# Minibinder substitutions against a Nocardiopsis roadblock/LC7 domain-containing protein

Target sequence: MTAAATGTERSHLWSAPDTTCPDGEQHDRALVQELVQLLEGTRALGGVVFGRDGLHLARAGMDQVQAERAAAALNGLHLFSREAGRRHKRGEVETVLVRYRSGAVVIAPLTDEATAALVVDDAASLRETARALTLFAGSVQHLLPAQPRPFMRQAGGDEGRG

Starting binder: SRPKSLLEQFVDLFAEDTLSHARASGDPAAIKHAEDLAEIHARSFRESGGDTEEFFRIVTKKSREWREAQ

Computed backbone of the complex, before any changes:
């Protein structure tokens, strides 16, 4: 991957030893780079990409424990939002926006298998954050799993048979 | 001590969603994946005693261990 190997705000923090397993490493690094750029453009405090299974695929602006908790909880928020939409026959979730006393969370699906969330402070425009997430979704389609598997299965030689 | 909590509803809905999605794909590996994660959520809920903070601590640990064992 040669995309944007330059000028990363937090890429050195995310390329450290807490990256995913080697068989998905190139896609994971590229996804993290795109997520870091998204944080830069939105001035978000943190971001996470996660699967339907509640497992994070990429993180920026948060450590691994924070990302694990965020993925599990925000997957739940997205899941309840999809259930609400189903009950009212409004179609699929495009965006979930939750404003808190001192910030907000913005969630958007990327694919059927992957979702992104950003945590922003009071200064953020939620509209622009949601728009940025939509553009991010377009940028990362080729980096996301084509099937309901974690990234670490995309190298074709995954020996982690269970 | 009460009706089904939001946490329990989450666990049930997670299982319904991930299993129905996987079954619609027809892929046996995806179905197994969904079954395992649904079971992990259910076990995490039981072990947590219904406490939300404990649930998220447990489910994230079990899910990570499960993923690493694949």
């Amino acid at each position: 991957m040669t995309a944007a190997a330059t000028g990363t705000e937090r890429s050195h923090l995310w390329s450290a030893p807490d990256t995913t397993c080697p068989d998905g490493e190139q896609h994971d690094r590229a996804l993290v780079q795109e997520l870091v750029q998204l944080l830069e453009g939105t001035r978000a405090l943190g971001g996470v990409v996660f699967g339907r299974d509640g497992l994070h695929l990429a993180r920026a602006g948060m450590d691994q424990v924070q990302a694990e908790r965020a993925a599990a909880a925000l997957n739940g928020l997205h899941l309840f939002s999809r259930e609400a939409g189903r009950r009212h026959k409004r179609g699929e979730v495009e965006t979930v926006l939750v404003r808190y006393r001192s910030g907000a969370v913005v969630i958007a699906p990327l694919t059927d298998e992957a979702t992104a969330a950003l945590v922003v402070d009071d200064a953020a425009s939620l509209r622009e954050t949601a728009r940025a997430l939509t553009l991010f979704a377009g940028s990362v389609q080729h980096l996301l799993p084509a099937q309901p598997r974690p990234f670490m299965r995309q190298a074709g030689g995954d020996e982690g048979r269970g | 001590s009460r009706p089904k909590s939001l946490l329990e509803q989450f666990v049930d809905l997670f299982a319904e969603d991930t299993l129905s999605h996987a079954r619609a794909s027809g892929d046996p590996a995806a179905i197994k994946h969904a079954e395992d994660l649904a079971e992990i959520h259910a076990r995490s809920f039981r072990e947590s005693g219904g406490d939300t903070e404990e649930f998220f601590r447990i489910v994230t640990k079990k899910s990570r261990e499960w993923r690493e064992a694949q």

The structures here were modelled, so every effect on binding is a prediction, not a measurement.

## Step 1: L13Y+R67G

Binder Leu13 (helix 1) lay against target Leu79, Phe80 and Glu83, while Arg67 (helix 3) touched target Leu55 and hydrogen-bonded to the His56 backbone. Computed against the starting design, the pair was strongly negative for binding. The variant could not be placed reliably, leaving the cause unclear.

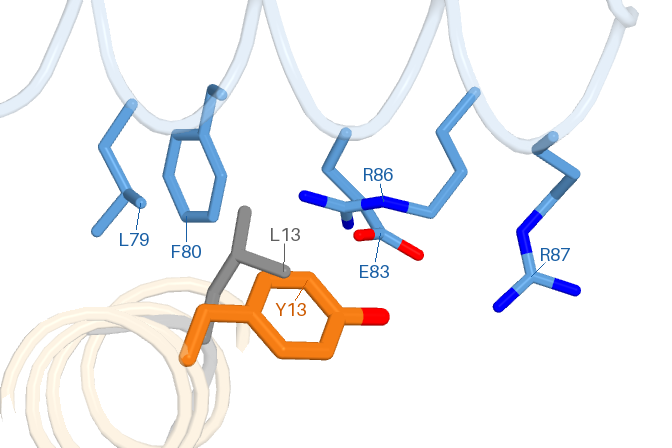
L13Y near target Leu79, Phe80 and Glu83, with the old side chain gray, the new one orange and target residues blue. These views use one predicted model apiece and draw its polar contacts as dashes; a bond that most other predictions lack is treated as absent in the text.

## Step 2: F10Y+Q70Y

Binder Phe10 (helix 1) rested on target Gly76, Leu79 and Phe80, and the terminal Gln70 grazed target Asp158 and Glu159. The variant was predicted to engage the target less strongly than the running best. Tyr10 kept the same neighbours and Tyr70 made no lasting contact. Binder Leu37 settled against target Asp53, but binder His33 lost its hydrogen bond there, a possible cost attributable to neither substitution alone.

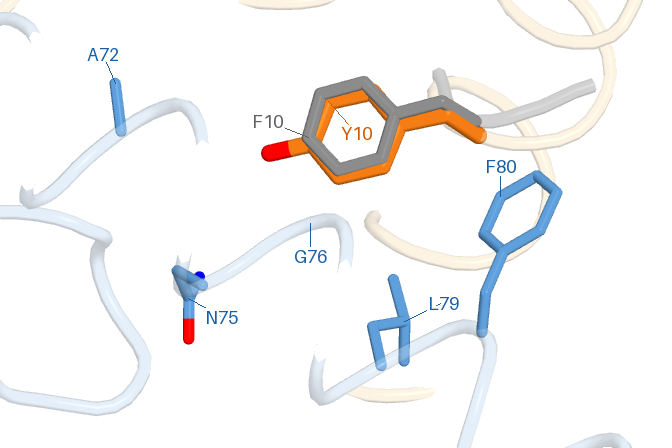
F10Y beside target Gly76, Leu79 and Phe80.

## Step 3: L37M

Binder Leu37 (helix 2) only brushed target Asp53. With L37M, the modelled binder appeared to bind more tightly, and it became the running best. Met37 lay against target Asp53 and Leu55, suggesting that its longer, flexible side chain reached loop surface that leucine could not.

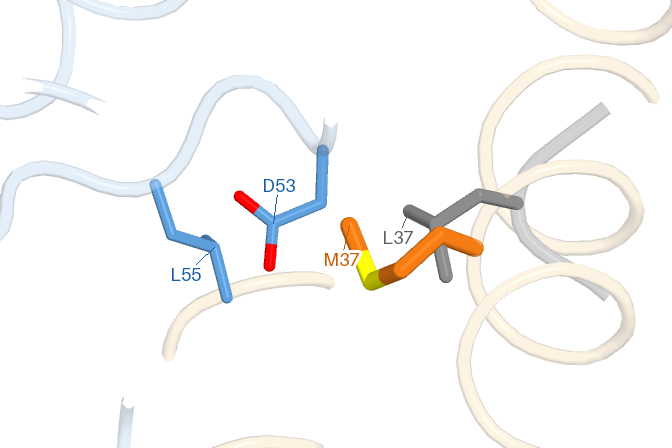
L37M with target Asp53 and Leu55.

## Step 4: A22I

Binder Ala22 (helix 1) had no consistent target contact. With A22I applied, predicted binding was reduced. Ile22 reached target Pro148, and that added contact does not explain the decline.

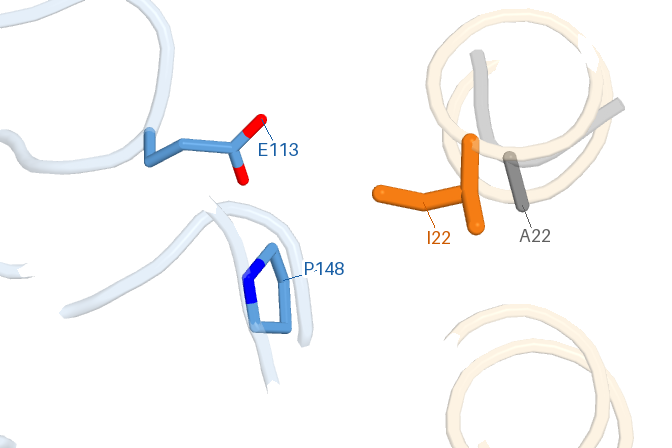
A22I near target Glu113 and Pro148.

## Step 5: A29E

Binder Ala29 (helix 2) made no stable contact with the target. Grafting A29E onto the running best left its computed grip about unchanged, and the substitution was not kept. Glu29 skimmed target Arg149 without forming a salt bridge, while binder Ala30 lost touch with target Pro148.

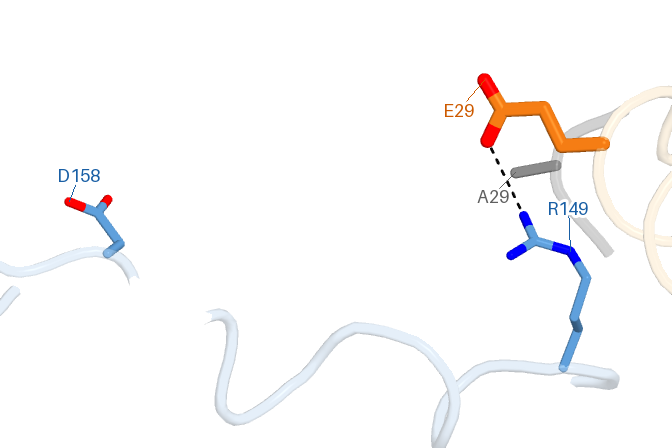
A29E near target Arg149 and Asp158.

## Step 6: D17Q+H21R

In helix 1, binder Asp17 formed salt bridges with target Arg52 and Arg82 and touched Leu79, while His21 hydrogen-bonded to target Arg52 and Glu113. The variant's predicted affinity sank far below the running best. Gln17 kept Leu79 but replaced the bridges with a hydrogen bond to Arg82. Arg21 bridged to target Asp112 and Glu113, yet brought positive charge close to Arg52. Lost attraction and new repulsion may both have contributed.

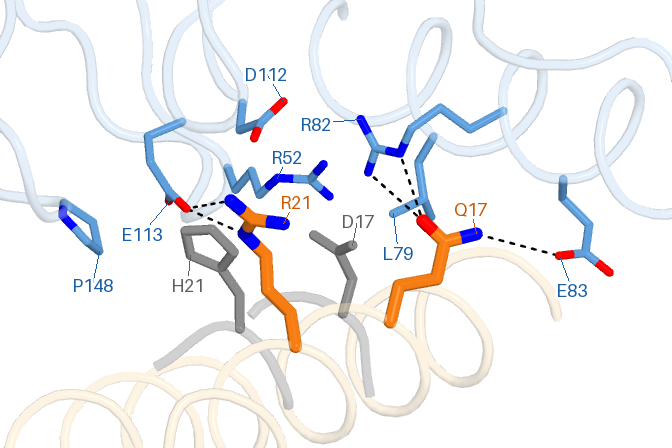
D17Q+H21R among target Arg52, Arg82, Asp112 and Glu113.

## Step 7: H33L+T60S

Binder His33 (helix 2) hydrogen-bonded to target Asp53 and touched Pro150, and Thr60 (helix 3) sat against target Glu68 and Arg69. Computed against the running best, the pair was strongly negative for binding. Leu33 still touched Asp53 but lost the hydrogen bond and Pro150. Ser60 stayed against Arg69 and hydrogen-bonded to Glu68. Leaving Asp53 without its histidine partner was a plausible cost, though neither substitution was tested alone.

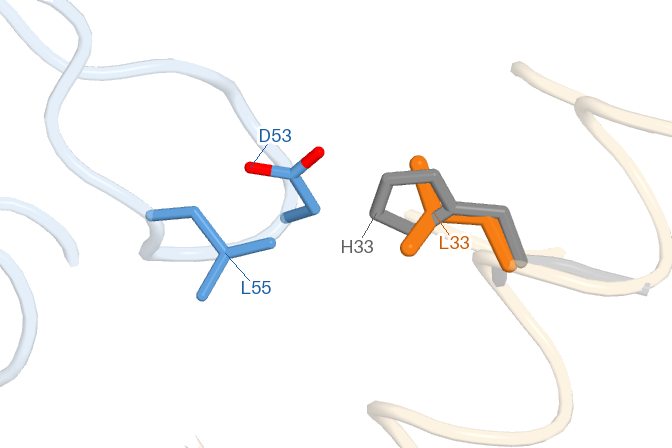
H33L near target Asp53 and Leu55, with the old binder superimposed on the new pose.

## Step 8: F10V

Binder Phe10 covered target Gly76, Leu79 and Phe80. The F10V variant was predicted to engage the target less strongly than the running best. Val10 reached only Phe80, so the small branched side chain may have filled this part of the target helix poorly.

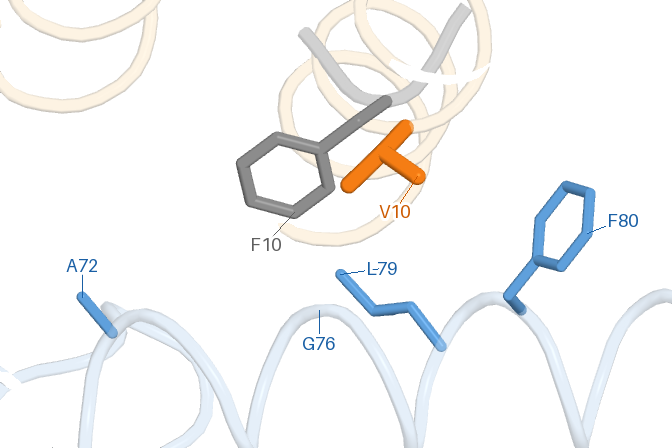
F10V beside target Gly76, Leu79 and Phe80.

## Step 9: R64M+R67F

In helix 3, binder Arg64 formed a salt bridge with target Glu68, and Arg67 held target Leu55 and the His56 backbone. With R64M+R67F, the modelled binder appeared to bind far less tightly. Met64 touched target Gln64, Val65 and Glu68, Phe67 shifted to target Gln154, and binder Ala30 left target Pro148. Nonpolar side chains could not reproduce the arginines' polar bonds, which probably mattered.

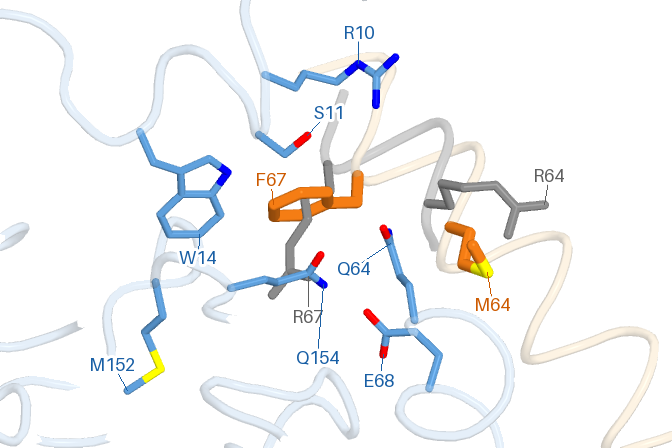
R64M+R67F near target Gln64, Glu68 and Gln154.

## Step 10: F10H+D27N

Binder Phe10 lay across target Gly76, Leu79 and Phe80, and Asp27, in a binder loop, grazed target Pro148. With F10H+D27N applied, predicted binding was enhanced, and both substitutions joined the running best. His10 touched only Phe80, which binder Gln9 now also reached, and Asn27 had no persistent contact. These contacts do not explain the gain, since Val10 had also kept only Phe80, and neither substitution can be credited alone.

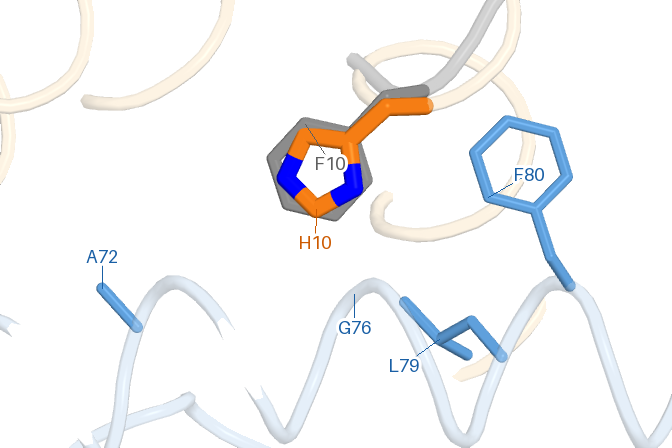
F10H beside target Gly76, Leu79 and Phe80.

## Step 11: L13M+D17N

Binder Leu13 now rested on target Phe80 and Glu83, and Asp17 still bridged to target Arg52 and Arg82. Grafting L13M+D17N onto the running best greatly loosened its computed grip. Met13 traded Glu83 for target Leu79, while Asn17 held both arginines through hydrogen bonds instead. As in step 6, losing the negative charge was a likely cause, although a second substitution again accompanied it.

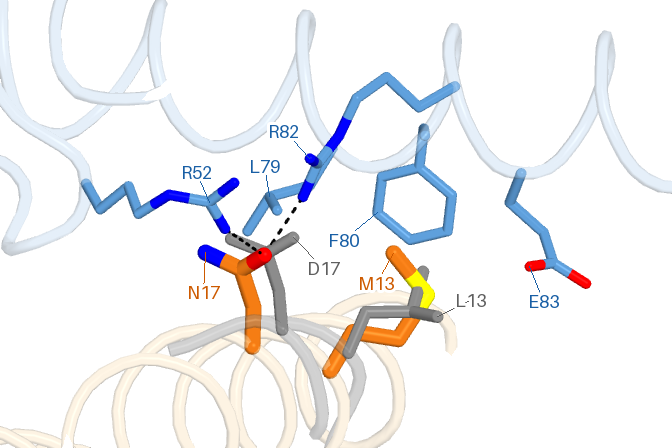
L13M+D17N with target Arg52, Leu79, Phe80, Arg82 and Glu83.

## Step 12: F56W

Binder Phe56 (helix 3) lay over target Arg69, Ala72 and Ala73. The F56W variant's predicted affinity fell below the running best. Trp56 kept the alanines but lost Arg69, while binder His33 gained target Pro148. The larger ring may have fitted this patch less well than phenylalanine.

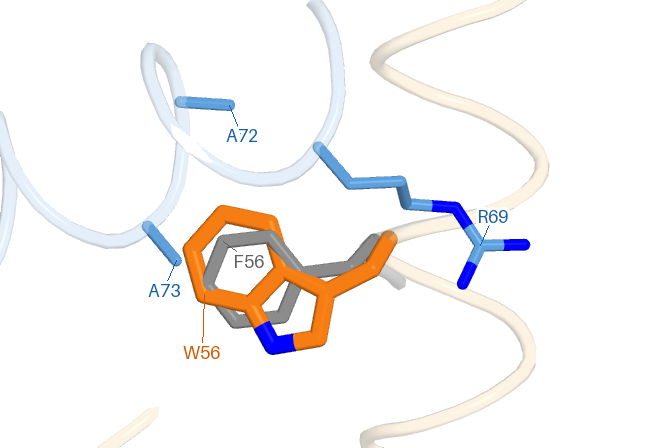
F56W over target Arg69, Ala72 and Ala73.

## Step 13: A29E

Binder Ala29 still lacked a regular target partner. Computed against the updated running best, A29E was essentially flat for binding and was not kept. Glu29 touched target Phe151 this time. Its shifting partners suggested a peripheral position with little influence.

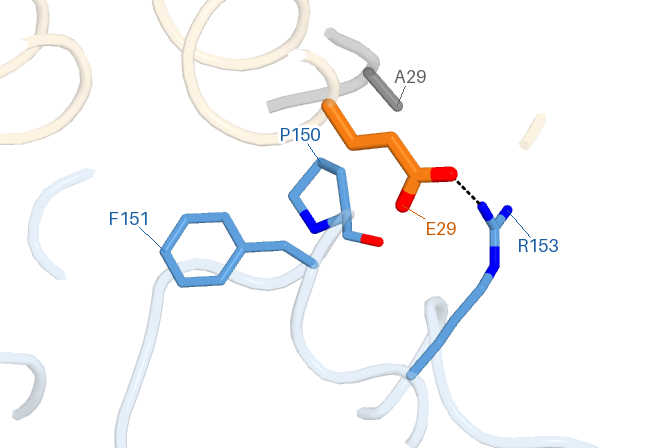
A29E near target Pro150, Phe151 and Arg153.

## Step 14: L6F

Binder Leu6 (helix 1) lightly touched target Phe80. The L6F variant was predicted to engage the target about as strongly as the running best, which stayed in place. Phe6 made fuller contact with Phe80, perhaps adding little because binder Gln9, His10 and Leu13 already covered that ring.

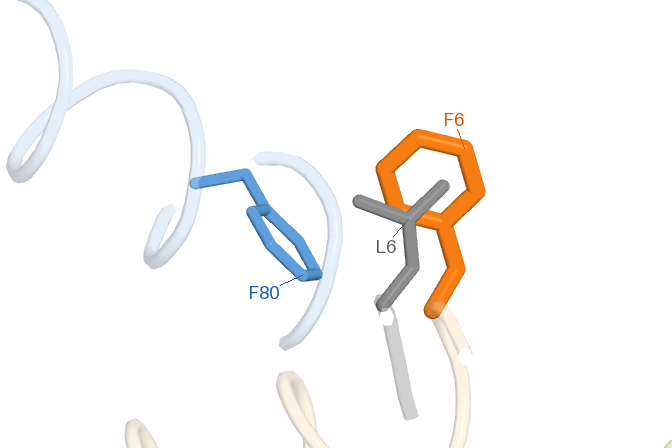
L6F beside target Phe80.

## Step 15: F14T

Binder Phe14 (helix 1) sat against target Asp53 and Leu79. With F14T, the modelled binder appeared to bind far less tightly. Thr14 only skimmed target Arg52, Asn75 and Leu79. Binder Thr18 gained contact with target Arg52 and Asp53, while binder Arg64 lay less closely against target Glu68. Threonine was probably too small to span the gap between the target's loop and helix.

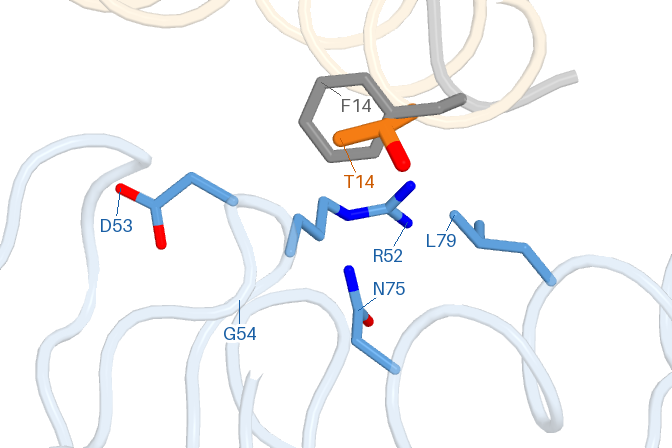
F14T among target Arg52, Asp53, Asn75 and Leu79.

## Step 16: F56I

Binder Phe56 covered target Arg69, Ala72 and Ala73. With F56I applied, predicted binding was reduced. Ile56 touched the same residues, so the contacts alone give no reason. Taken with step 12, the result suggested that a flat ring of phenylalanine's size suited the shallow alanine surface.

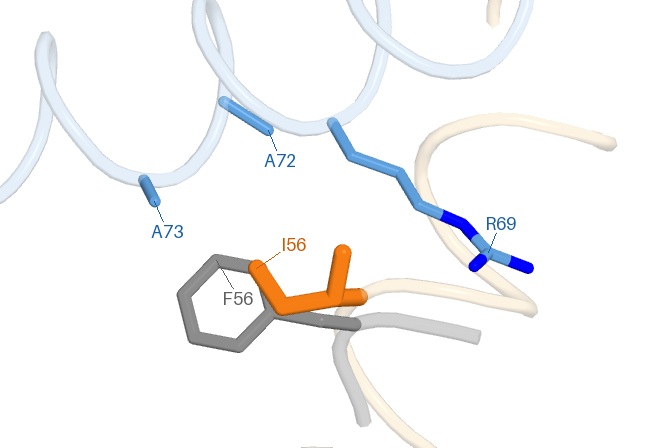
F56I over target Arg69, Ala72 and Ala73.

## Step 17: A30N+R67Y

Binder Ala30 (helix 2) touched target Pro148, and Arg67 held target Leu55 and the His56 backbone. Grafting A30N+R67Y onto the running best sharply loosened its computed grip. Asn30 kept Pro148. Tyr67 lost the backbone bond, instead hydrogen-bonding to target Asp53 and touching Leu55 and Arg149. Binder Ser63 gained Leu55, but binder His33 lost its Asp53 hydrogen bond, Met37 left Leu55 and Phe56 left target Arg69. Tyrosine may have disrupted the arrangement around this loop, though its effect was not isolated.

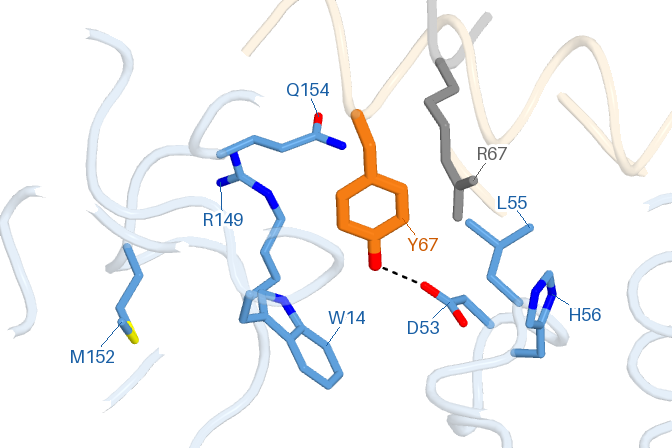
R67Y among target Asp53, Leu55, His56 and Arg149.

## Step 18: T18I

Binder Thr18 (helix 1) made no sustained target contact. The T18I variant's predicted affinity rose above the running best, and the substitution was kept. Ile18 lay against target Asp53, probably extending the snug cover that binder Phe14 and Met37 gave that loop.

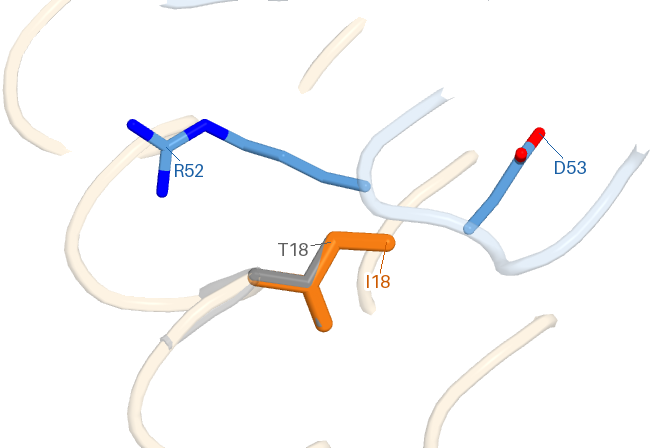
T18I near target Arg52 and Asp53.

## Final design

The best design overall carried F10H+T18I+D27N+L37M and was predicted to bind far better than the starting binder, with a confidently modelled interface.

Final binder: SRPKSLLEQHVDLFAEDILSHARASGNPAAIKHAEDMAEIHARSFRESGGDTEEFFRIVTKKSREWREAQ

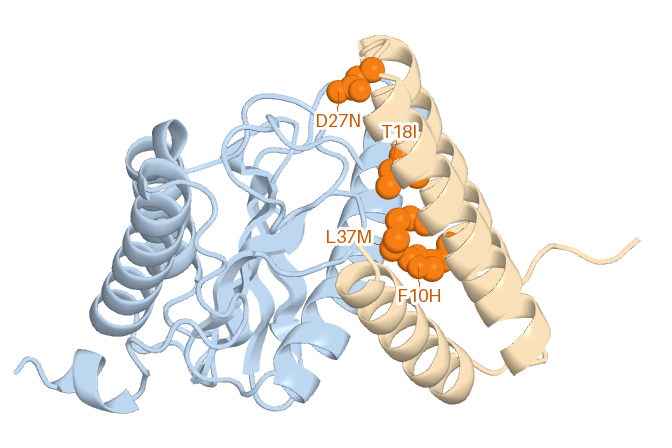
The final complex, with the target pale blue, the binder pale orange and side chains that differ from the start as orange spheres.

## What the target wants from a binder

The predictions favored close cover of the target's Arg52–His56 loop: a large ring at binder position 14, and the nonpolar reach of Ile18 and Met37 against target Asp53. Along the target helix, they favored Phe56 over target Ala72 and Ala73, where tryptophan and isoleucine both did worse. Binder Leu13 and His10 met target Phe80, although histidine was favored only in company with Asn27.

They also favored keeping the polar partners: negatively charged Asp17 for target Arg52 and Arg82, His21 for Arg52 and Glu113, His33 for Asp53, Arg64 for Glu68, and Arg67 for the His56 backbone. This evidence came from paired substitutions, but every variant that replaced Asp17 or Arg67 did far worse.

The models argued against neutralizing binder Asp17, putting positive charge beside target Arg52, shrinking position 14, and using valine at 10 or isoleucine at 22. Extra contact at the edges, at binder positions 6 and 29, brought no clear predicted gain.